Engineer: The site on our target, a lysin, mixes aromatic rings and histidines with loops that carry both greasy and positively charged side chains. How does a small helical binder cover the nonpolar parts while giving the polar groups partners?

The target sequence is: MRNITKVVVHCSATPPDMNIGADTIKRWHVDPPPKGNGWADIGYHWVIKRDGTLEKGRPEEKQGAHTSANGGNVDSIGVCMVGGVRREGNKLVTENNFTPEQWWTLKQVLQDLTRRYPKIVSIKGHRDYDKGKDCPSFNVTEWLKLEGCIDGRFWNG

The starting minibinder, 82 residues long, is: RRMTLEELEEVLALLRKLADSPDPDFVMGEILDYLEENGDEESLEDVLGIFHIYFNGFPPWKVVLRAVIELFERRIEEARRQ

In silico complex, binder last:
């Protein structure tokens, strides 16, 4: 059993009308180039679809492949919310566009993870590990503050 | 439905025209506009998958654009063999 101390939140960087799940993301990560990235498995441990459905990715026992920078894969669980971009004219831009169902499921997943892994002291976004990235297209730390969470204390019942 | 050879050649020409653009967000938007109007589900999903990798910061834009170009080059070659 891995000594999990972190959760890293991601988005799929897909438009809101594209309702994908873990199977599509797995193909993108596993298929050979150019269609995919040639990895052994999906990089995230959990995927939250637009309708709030929670799908399993890589087993939690395995190190993820979701945050290569600054130790983001080490001792962490990667959770991906489907969405996070929109069209603006003829450009793709990052946007916090997650559904109410997805926010509900994100909270449930994080509460479950912090209960199961009591050593979790950090829940952050991909952008907190890798400067220049906007994934997951919202400020996880600020969202946690709105949820009543502070440094190392999450949903203290 | 599948994209015709003509449609595949049009999107490849668009990609090559946009290859010199300094603005990846603009190029992505233009290609997605074309595919939503003229493409098929497979092409749109494959291109969005390549963009997913880019937004998550794995490769530089030049590598991403090359991957999209290669995708359509392969599909054109396959279509010409039929």
């Amino acid at each position: 059993m891995r000594n999990i101390t972190k959760v890293v939140v991601h988005c799929s960087a897909t438009p809101p009308d594209m309702n994908i799940g873990a199977d599509t993301i797995k193909r993108w990560h596993v298929d050979p180039p150019p269609k995919g990235n040639g990895w052994a498995d999906i990089g995230y441990h959990w995927v939250i679809k637009r309708d709030g459905t929670l799908e399993k990715g890589r087993p939690e026992e395995k190190q993820g492949a979701h945050t290569s920078a600054n130790g983001g894969n080490v001792d962490s669980i990667g959770v991906c919310m489907v969405g996070g971009v929109r069209r603006e004219g003829n450009k793709l831009v990052t946007e916090n566009n997650f559904t109410p169902e997805q926010w509900w499921t994100l909270k449930q997943v994080l509460q479950d993870l912090t209960r199961r892994y009591p050593k979790i002291v950090s829940i952050k976004g991909h952008r907190d590990y890798d400067k220049g990235k906007d994934c997951p297209s919202f400020n996880v730390t600020e969202w946690l503050k709105l949820e009543g969470c502070i440094d190392g204390r999450f949903w203290n019942g | 439905r599948r994209m015709t050879l003509e449609e595949l050649e049009e999107v490849l020409a668009l990609l090559r025209k946009l290859a010199d653009s300094p603005d990846p967000d603009f190029v992505m938007g233009e290609i997605l506009d074309y595919l939503e109007e003229n493409g098929d589900e497979e092409s749109l999903e494959d291109v969005l998958g390549i963009f997913h990798i880019y937004f998550n910061g794995f490769p530089p834009w030049k590598v991403v654009l090359r991957a999209v170009i290669e995708l359509f080059e392969r599909r054109i070659e396959e279509a010409r063999r039929q």

Analyst: We can compare each candidate with the reference, the best design so far. The structures and binding changes all reflect a model's view of each interface, computed rather than measured.

Engineer: Binder Phe26 in helix 2 rests on target Asn90. Binder His52 in helix 3 sits against target Trp28 and Tyr44, hydrogen bonding to His29 and the Ser12 backbone. Does Phe26 to Leu with His52 to Ile reduce affinity?

Analyst: Yes, predicted affinity falls. No reliable bound arrangement emerges. Isoleucine cannot make histidine's side-chain hydrogen bonds, a plausible cause, though either mutation could be responsible.

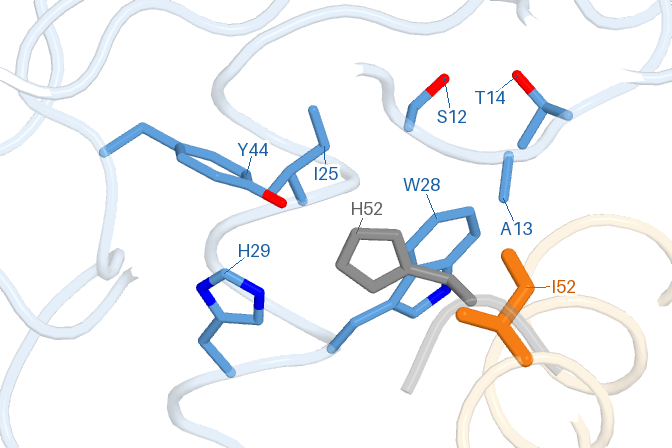
Binder His52 to Ile, old side chain gray and new orange, with target residues including Ser12, Trp28 and His29 in blue. The close-ups each come from a single predicted structure, whose polar contacts are dashed; the text counts only contacts that most of the models share.

Engineer: Binder Glu45 in helix 3 touches target Met18, Thr24 and Trp28 and forms a salt bridge with Arg27. Would Glu45 to His with His52 to Tyr improve our hit?

Analyst: No, it is a predicted setback. The binder's placement becomes uncertain. Tyrosine may be too bulky for the histidine's niche, but the pair also removes a favorable charge.

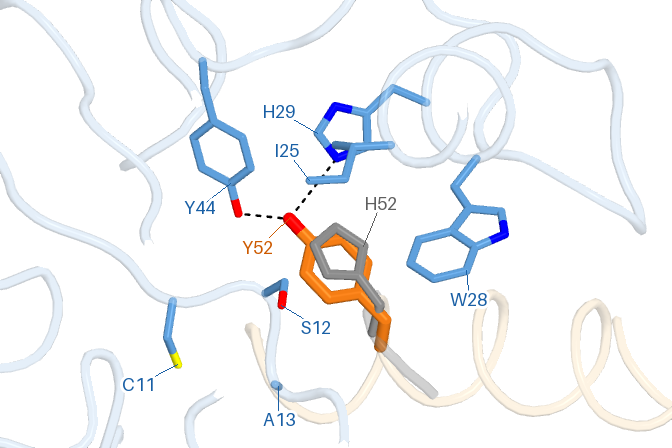
Binder His52 to Tyr near target Ser12, Trp28, His29 and Tyr44.

Engineer: Binder Asp25 in helix 2 touches target Lys91, and binder Phe55 in helix 3 lies on target Ala13 and Leu92. Assess whether Asp25 to Ile with Phe55 to Ile damages binding.

Analyst: It does; modelled binding suffers. There is no dependable complex to inspect. A branched chain may cover that nonpolar patch less well than a ring, though the mutations are not separated.

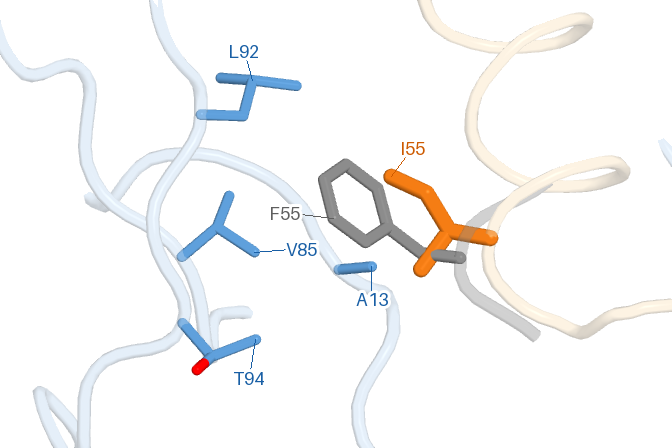
Binder Phe55 to Ile near target Ala13, Val85, Leu92 and Thr94.

Engineer: Binder Met28 in helix 2 also leans on target Leu92. What is the impact of Met28 to Ala?

Analyst: Predicted binding strength decreases. The binder finds no convincing position, perhaps because alanine is too short to cover the leucine.

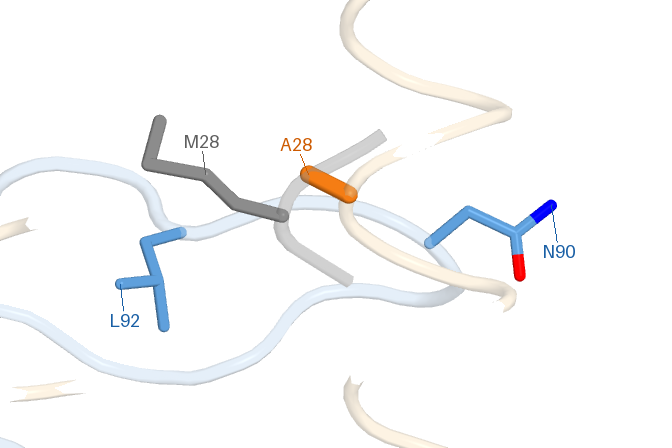
Binder Met28 to Ala near target Asn90 and Leu92.

Engineer: Binder Asn56 in helix 3 only grazes a pocket including target His10, Cys11 and His126. With Asn56 to Gln, plus Glu45 to Tyr at the salt bridge to target Arg27, does the binder become less sticky?

Analyst: No, it is predicted to be stickier, and this candidate becomes the reference. Gln56 hydrogen bonds to target His126 and the Cys11 backbone, while Tyr45 keeps contact with target Met18 but loses the salt bridge. Glutamine's extra carbon probably brings its amide within reach, although the credit belongs to the pair.

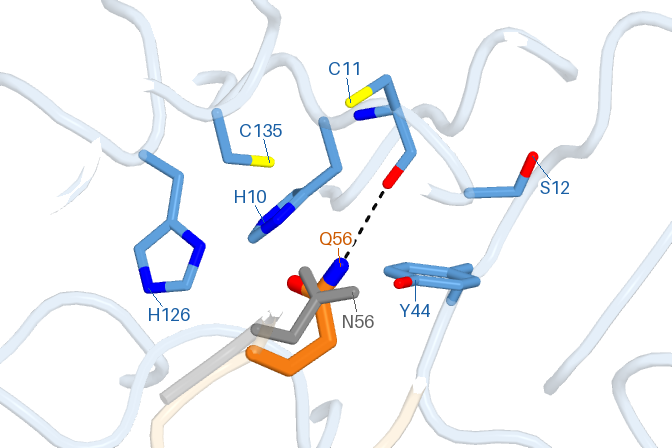
Binder Asn56 to Gln near target His10, Cys11 and His126.

Engineer: Binder Val27 in helix 2 has no lasting target contact. How does Val27 to Asp stack up against the reference?

Analyst: Behind it, in the predictions. Asp27 touches target Asn90 and Lys91, but binder Glu30 loses its hydrogen bond to that asparagine, and binder Phe51 replaces Leu32 against target Leu92. In this background, the mutation may unsettle helix 2.

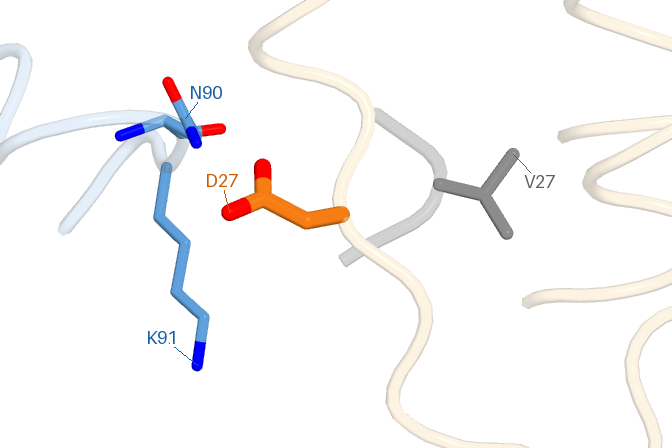
Binder Val27 to Asp near target Asn90 and Lys91.

Engineer: Binder Gly49 in helix 3 just brushes target Trp28. Does Gly49 to Ile reduce affinity?

Analyst: Yes, predicted affinity drops sharply. No credible docking remains. Glycine probably leaves room for the tryptophan, where a branched side chain would hold the helix away.

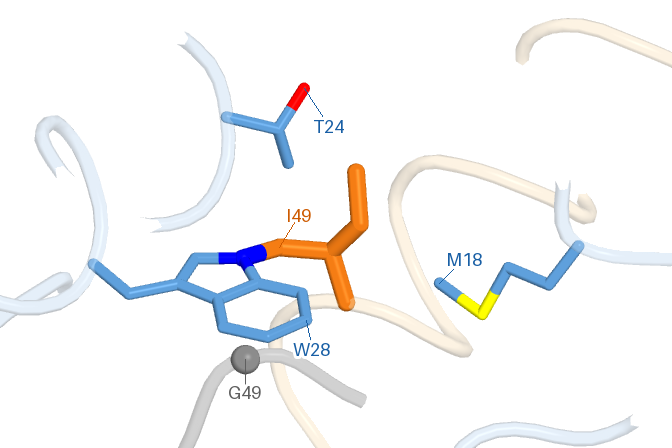
Binder Gly49 to Ile near target Met18, Thr24 and Trp28.

Engineer: Binder Gly29 in helix 2 skims target Asn90 and Lys91, and binder Glu42 in helix 3 pairs with target Lys35. Would Gly29 to Met with Glu42 to Tyr be an improvement?

Analyst: No, a large predicted setback. The complex is poorly defined. Crowding at the target loop, the missing salt bridge, or both could explain it.

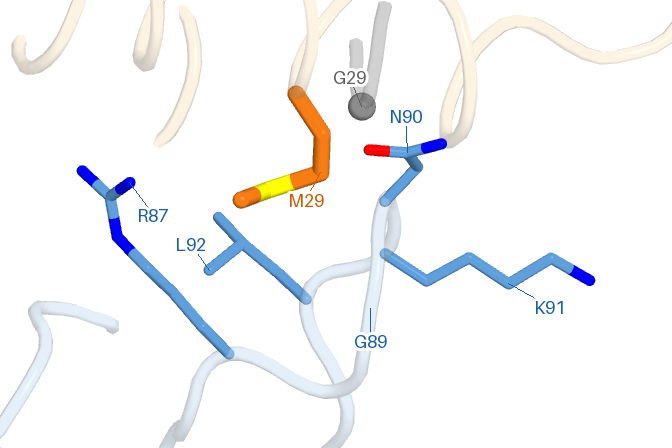
Binder Gly29 to Met near target Arg87, Asn90 and Lys91.

Engineer: Binder Ile53 in helix 3 touches target Asn37, and binder Leu71 in helix 4 touches target Lys35. Assess whether Ile53 to Ala with Leu71 to Glu damages binding.

Analyst: It doesn't; computed binding is stable, and the reference stays. Both contacts fade, as does some packing against target Pro34, while binder Ile50 meets target Lys35. These contacts seem replaceable.

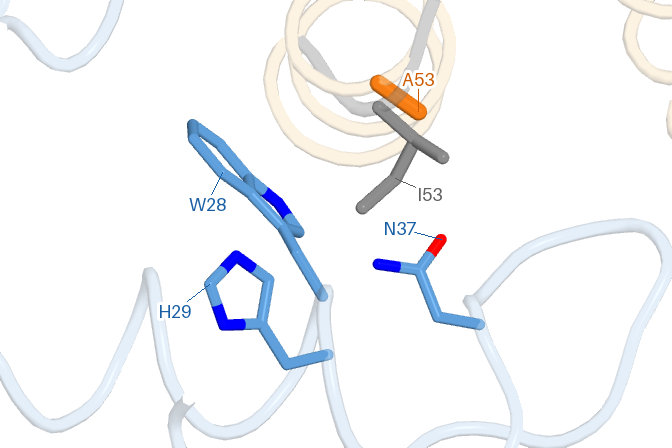
Binder Ile53 to Ala near target Trp28, His29 and Asn37.

Engineer: Binder Leu48 in helix 3 rests on target Met18, while binder Val64 in helix 4 has no regular partner. Identify the impact of Leu48 to Ala with Val64 to Met.

Analyst: Predicted binding strength increases, and both mutations join the reference. Ala48 touches target Met18 and Trp28, binder Asp25 gains a backbone hydrogen bond with target Leu92, and Met64 makes no consistent contact. A smaller residue may let helix 3 settle closer, but neither mutation is tested alone.

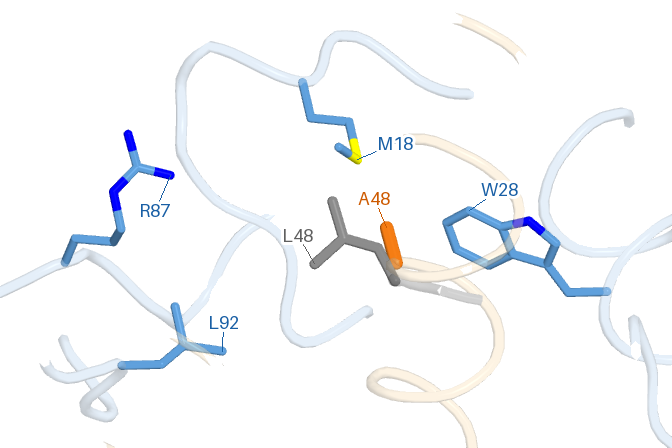
Binder Leu48 to Ala near target Met18 and Trp28.

Engineer: Binder His52 still bridges target His29 and the Ser12 backbone. With His52 to Glu, is the binder less sticky?

Analyst: Yes, less sticky as modelled. Glu52 hydrogen bonds to target His29 and Tyr44 but loses the Ser12 backbone bond. A likely reason is that a charged carboxylate cannot donate a hydrogen bond and is costly to bury.

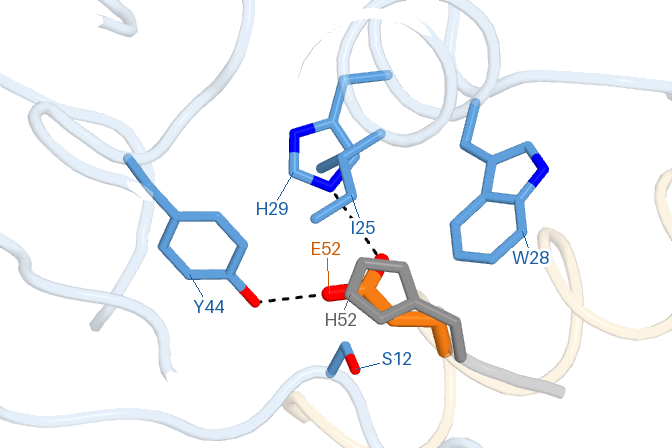
Binder His52 to Glu near target Ser12, His29 and Tyr44.

Engineer: Binder Glu70 in helix 4 lies against target Pro34. How does Glu70 to Ala compare with the reference?

Analyst: Roughly level in predicted binding, so it is not kept. Alanine hardly reaches the proline, suggesting that this contact contributes little.

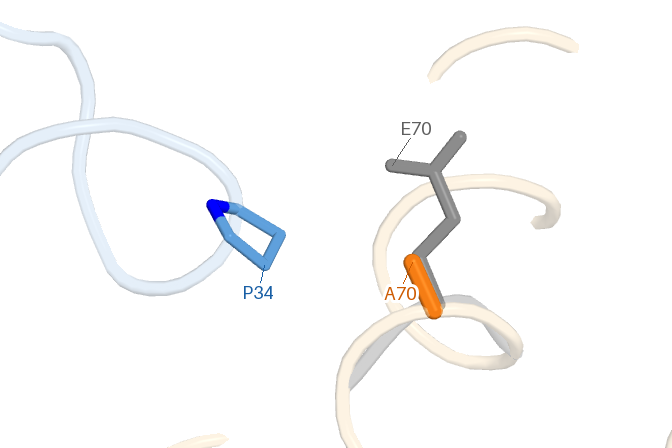
Binder Glu70 to Ala near target Pro34.

Engineer: The ring of binder His52 sits against target Trp28 and Tyr44. Does His52 to Asn reduce affinity?

Analyst: Yes, predicted affinity falls steeply. No trustworthy bound structure results. Asparagine can hydrogen bond, but probably lacks the reach and ring surface to fill this niche.

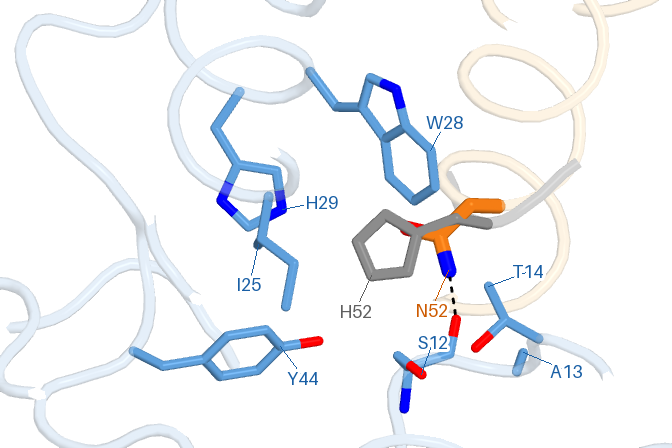
Binder His52 to Asn near target Ser12, Trp28, His29 and Tyr44.

Engineer: Binder Val27 still lacks a steady target partner. Would Val27 to Asp improve the present reference?

Analyst: Yes, a predicted improvement, and it is carried forward. Asp27 has no stable contact itself. Binder Glu42 pairs with target Arg27 and binder Phe51 meets target Ala13 and Leu92, while binder Asp23 and Met28 lose contacts. This mutation hurts before Ala48 and Met64 are present, so its effect appears indirect and dependent on background.

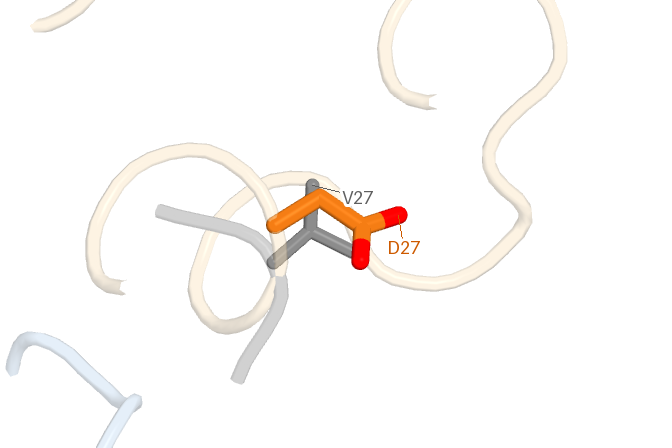
Binder Val27 to Asp, with no target residue close enough to draw.

Engineer: Binder Pro60, in the loop after helix 3, grazes target Asn37. Assess whether Pro60 to Gly damages binding.

Analyst: It doesn't; modelled binding improves, giving a new reference. Gly60 still only grazes that residue, but binder Met64 now reaches it, and binder Gly29 gains a backbone hydrogen bond with target Asn90. A more flexible loop may let the helices seat better.

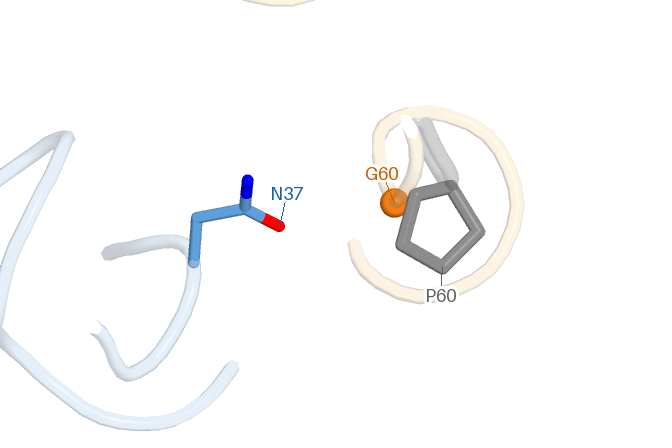
Binder Pro60 to Gly near target Asn37.

Engineer: Binder Leu32 in helix 2 touches target Leu92, while binder Ile50 in helix 3 has no persistent contact. What is the impact of Leu32 to Met with Ile50 to Leu?

Analyst: Computed binding strength decreases. Met32 keeps the leucine contact, but the newly gained contacts of binder Gly29 and Met64 disappear. Even conservative mutations may shift how the helices sit.

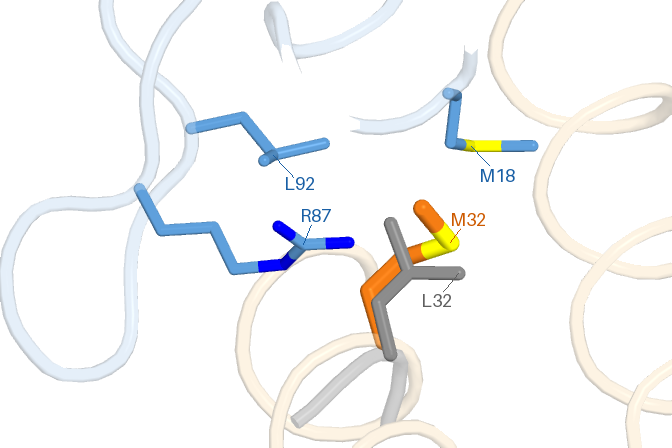
Binder Leu32 to Met near target Met18, Arg87 and Leu92.

Engineer: Binder Leu71 now just brushes target Pro34, and binder His52 retains its hydrogen bonds. With His52 to Glu and Leu71 to His, does the binder become less sticky?

Analyst: Yes, it is predicted to be far less sticky. Glu52 again loses the bond to the target Ser12 backbone, and His71 finds no steady partner. Binder Gln56 gains hydrogen bonds, so the contacts do not readily explain the size of the drop.

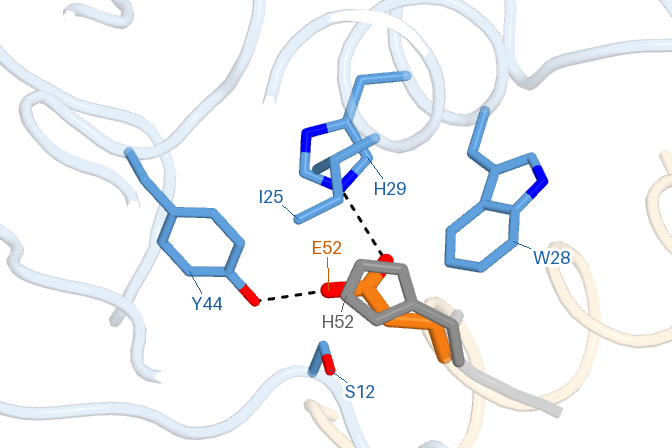
Binder His52 to Glu near target Ser12, Trp28, His29 and Tyr44.

Engineer: Binder Gly29 bonds backbone to backbone with target Asn90. How does Gly29 to Gln stack up?

Analyst: Behind the reference in predicted binding. Gln29 touches target Arg87, Asn90 and Lys91 and hydrogen bonds to the Leu92 backbone, but binder positions 29 and 30 lose their backbone bonds to target Asn90. The side chain probably wedges the two backbones apart.

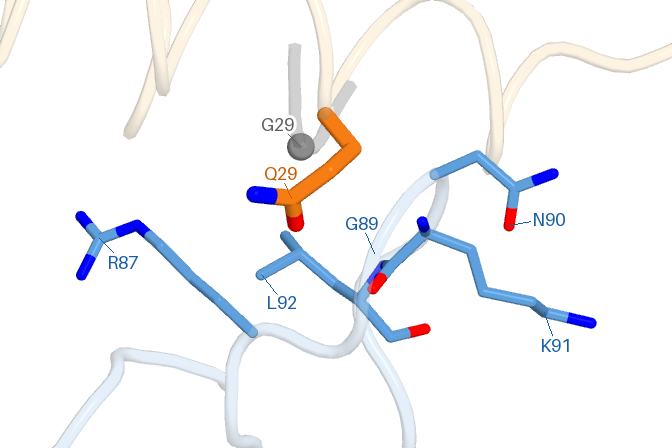
Binder Gly29 to Gln near target Arg87, Asn90, Lys91 and Leu92.

Engineer: Binder Val68 in helix 4 rests on target Pro34. Does Val68 to Tyr reduce affinity?

Analyst: No, predicted affinity stays about the same, and the reference stands. Tyrosine covers the same proline while contacts elsewhere are traded, so the ring seems to add little.

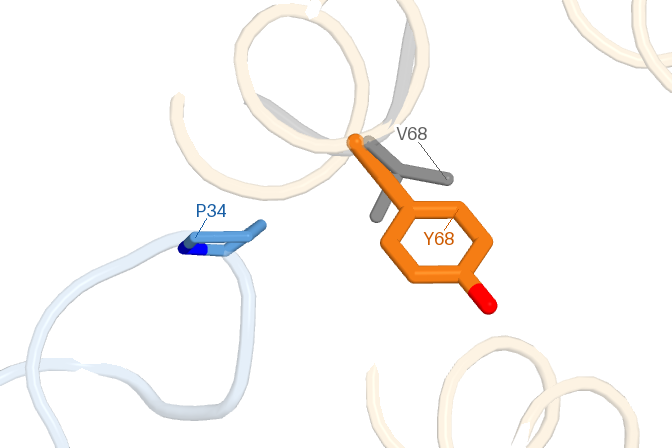
Binder Val68 to Tyr near target Pro34.

Engineer: Which design comes out best overall?

Analyst: The one carrying Val27 to Asp, Glu45 to Tyr, Leu48 to Ala, Asn56 to Gln, Pro60 to Gly and Val64 to Met. It is predicted to bind far better than the start, with a confidently modelled interface.

Its sequence is: RRMTLEELEEVLALLRKLADSPDPDFDMGEILDYLEENGDEESLYDVAGIFHIYFQGFPGWKVMLRAVIELFERRIEEARRQ

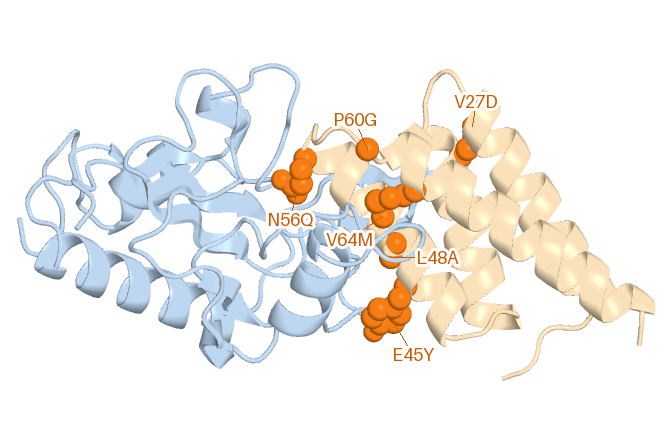
The final complex, with the target pale blue, the binder pale orange and side chains that differ from the start as orange spheres.

Engineer: What does this target want from a binder?

Analyst: The predictions favor a close-fitting helix 3 with well-placed polar groups. Binder His52 bridges target His29 and the Ser12 backbone, and every candidate replacing it falls behind. Binder Gln56 reaches target Cys11 and His126, while binder Tyr45 and small residues at 48 and 49 fit the surface around target Met18 and Trp28. The support for Tyr45, Ala48 and Gln56 comes from paired mutations.

Around the target's Asn90 and Leu92, they favor binder Gly29 for close backbone approach, with nonpolar cover from binder Met28, Leu32 and Phe51, and Phe55 nearby. Binder acids complement target Arg27, Lys35 and Arg87. Binder Gly60 and, in a suitable background, Asp27 appear to help indirectly, whereas the helix 4 side chains facing target Pro34 tolerate change. The predictions argue against bulk at binder positions 29 and 49, and against trading backbone hydrogen bonds for extra side-chain contact.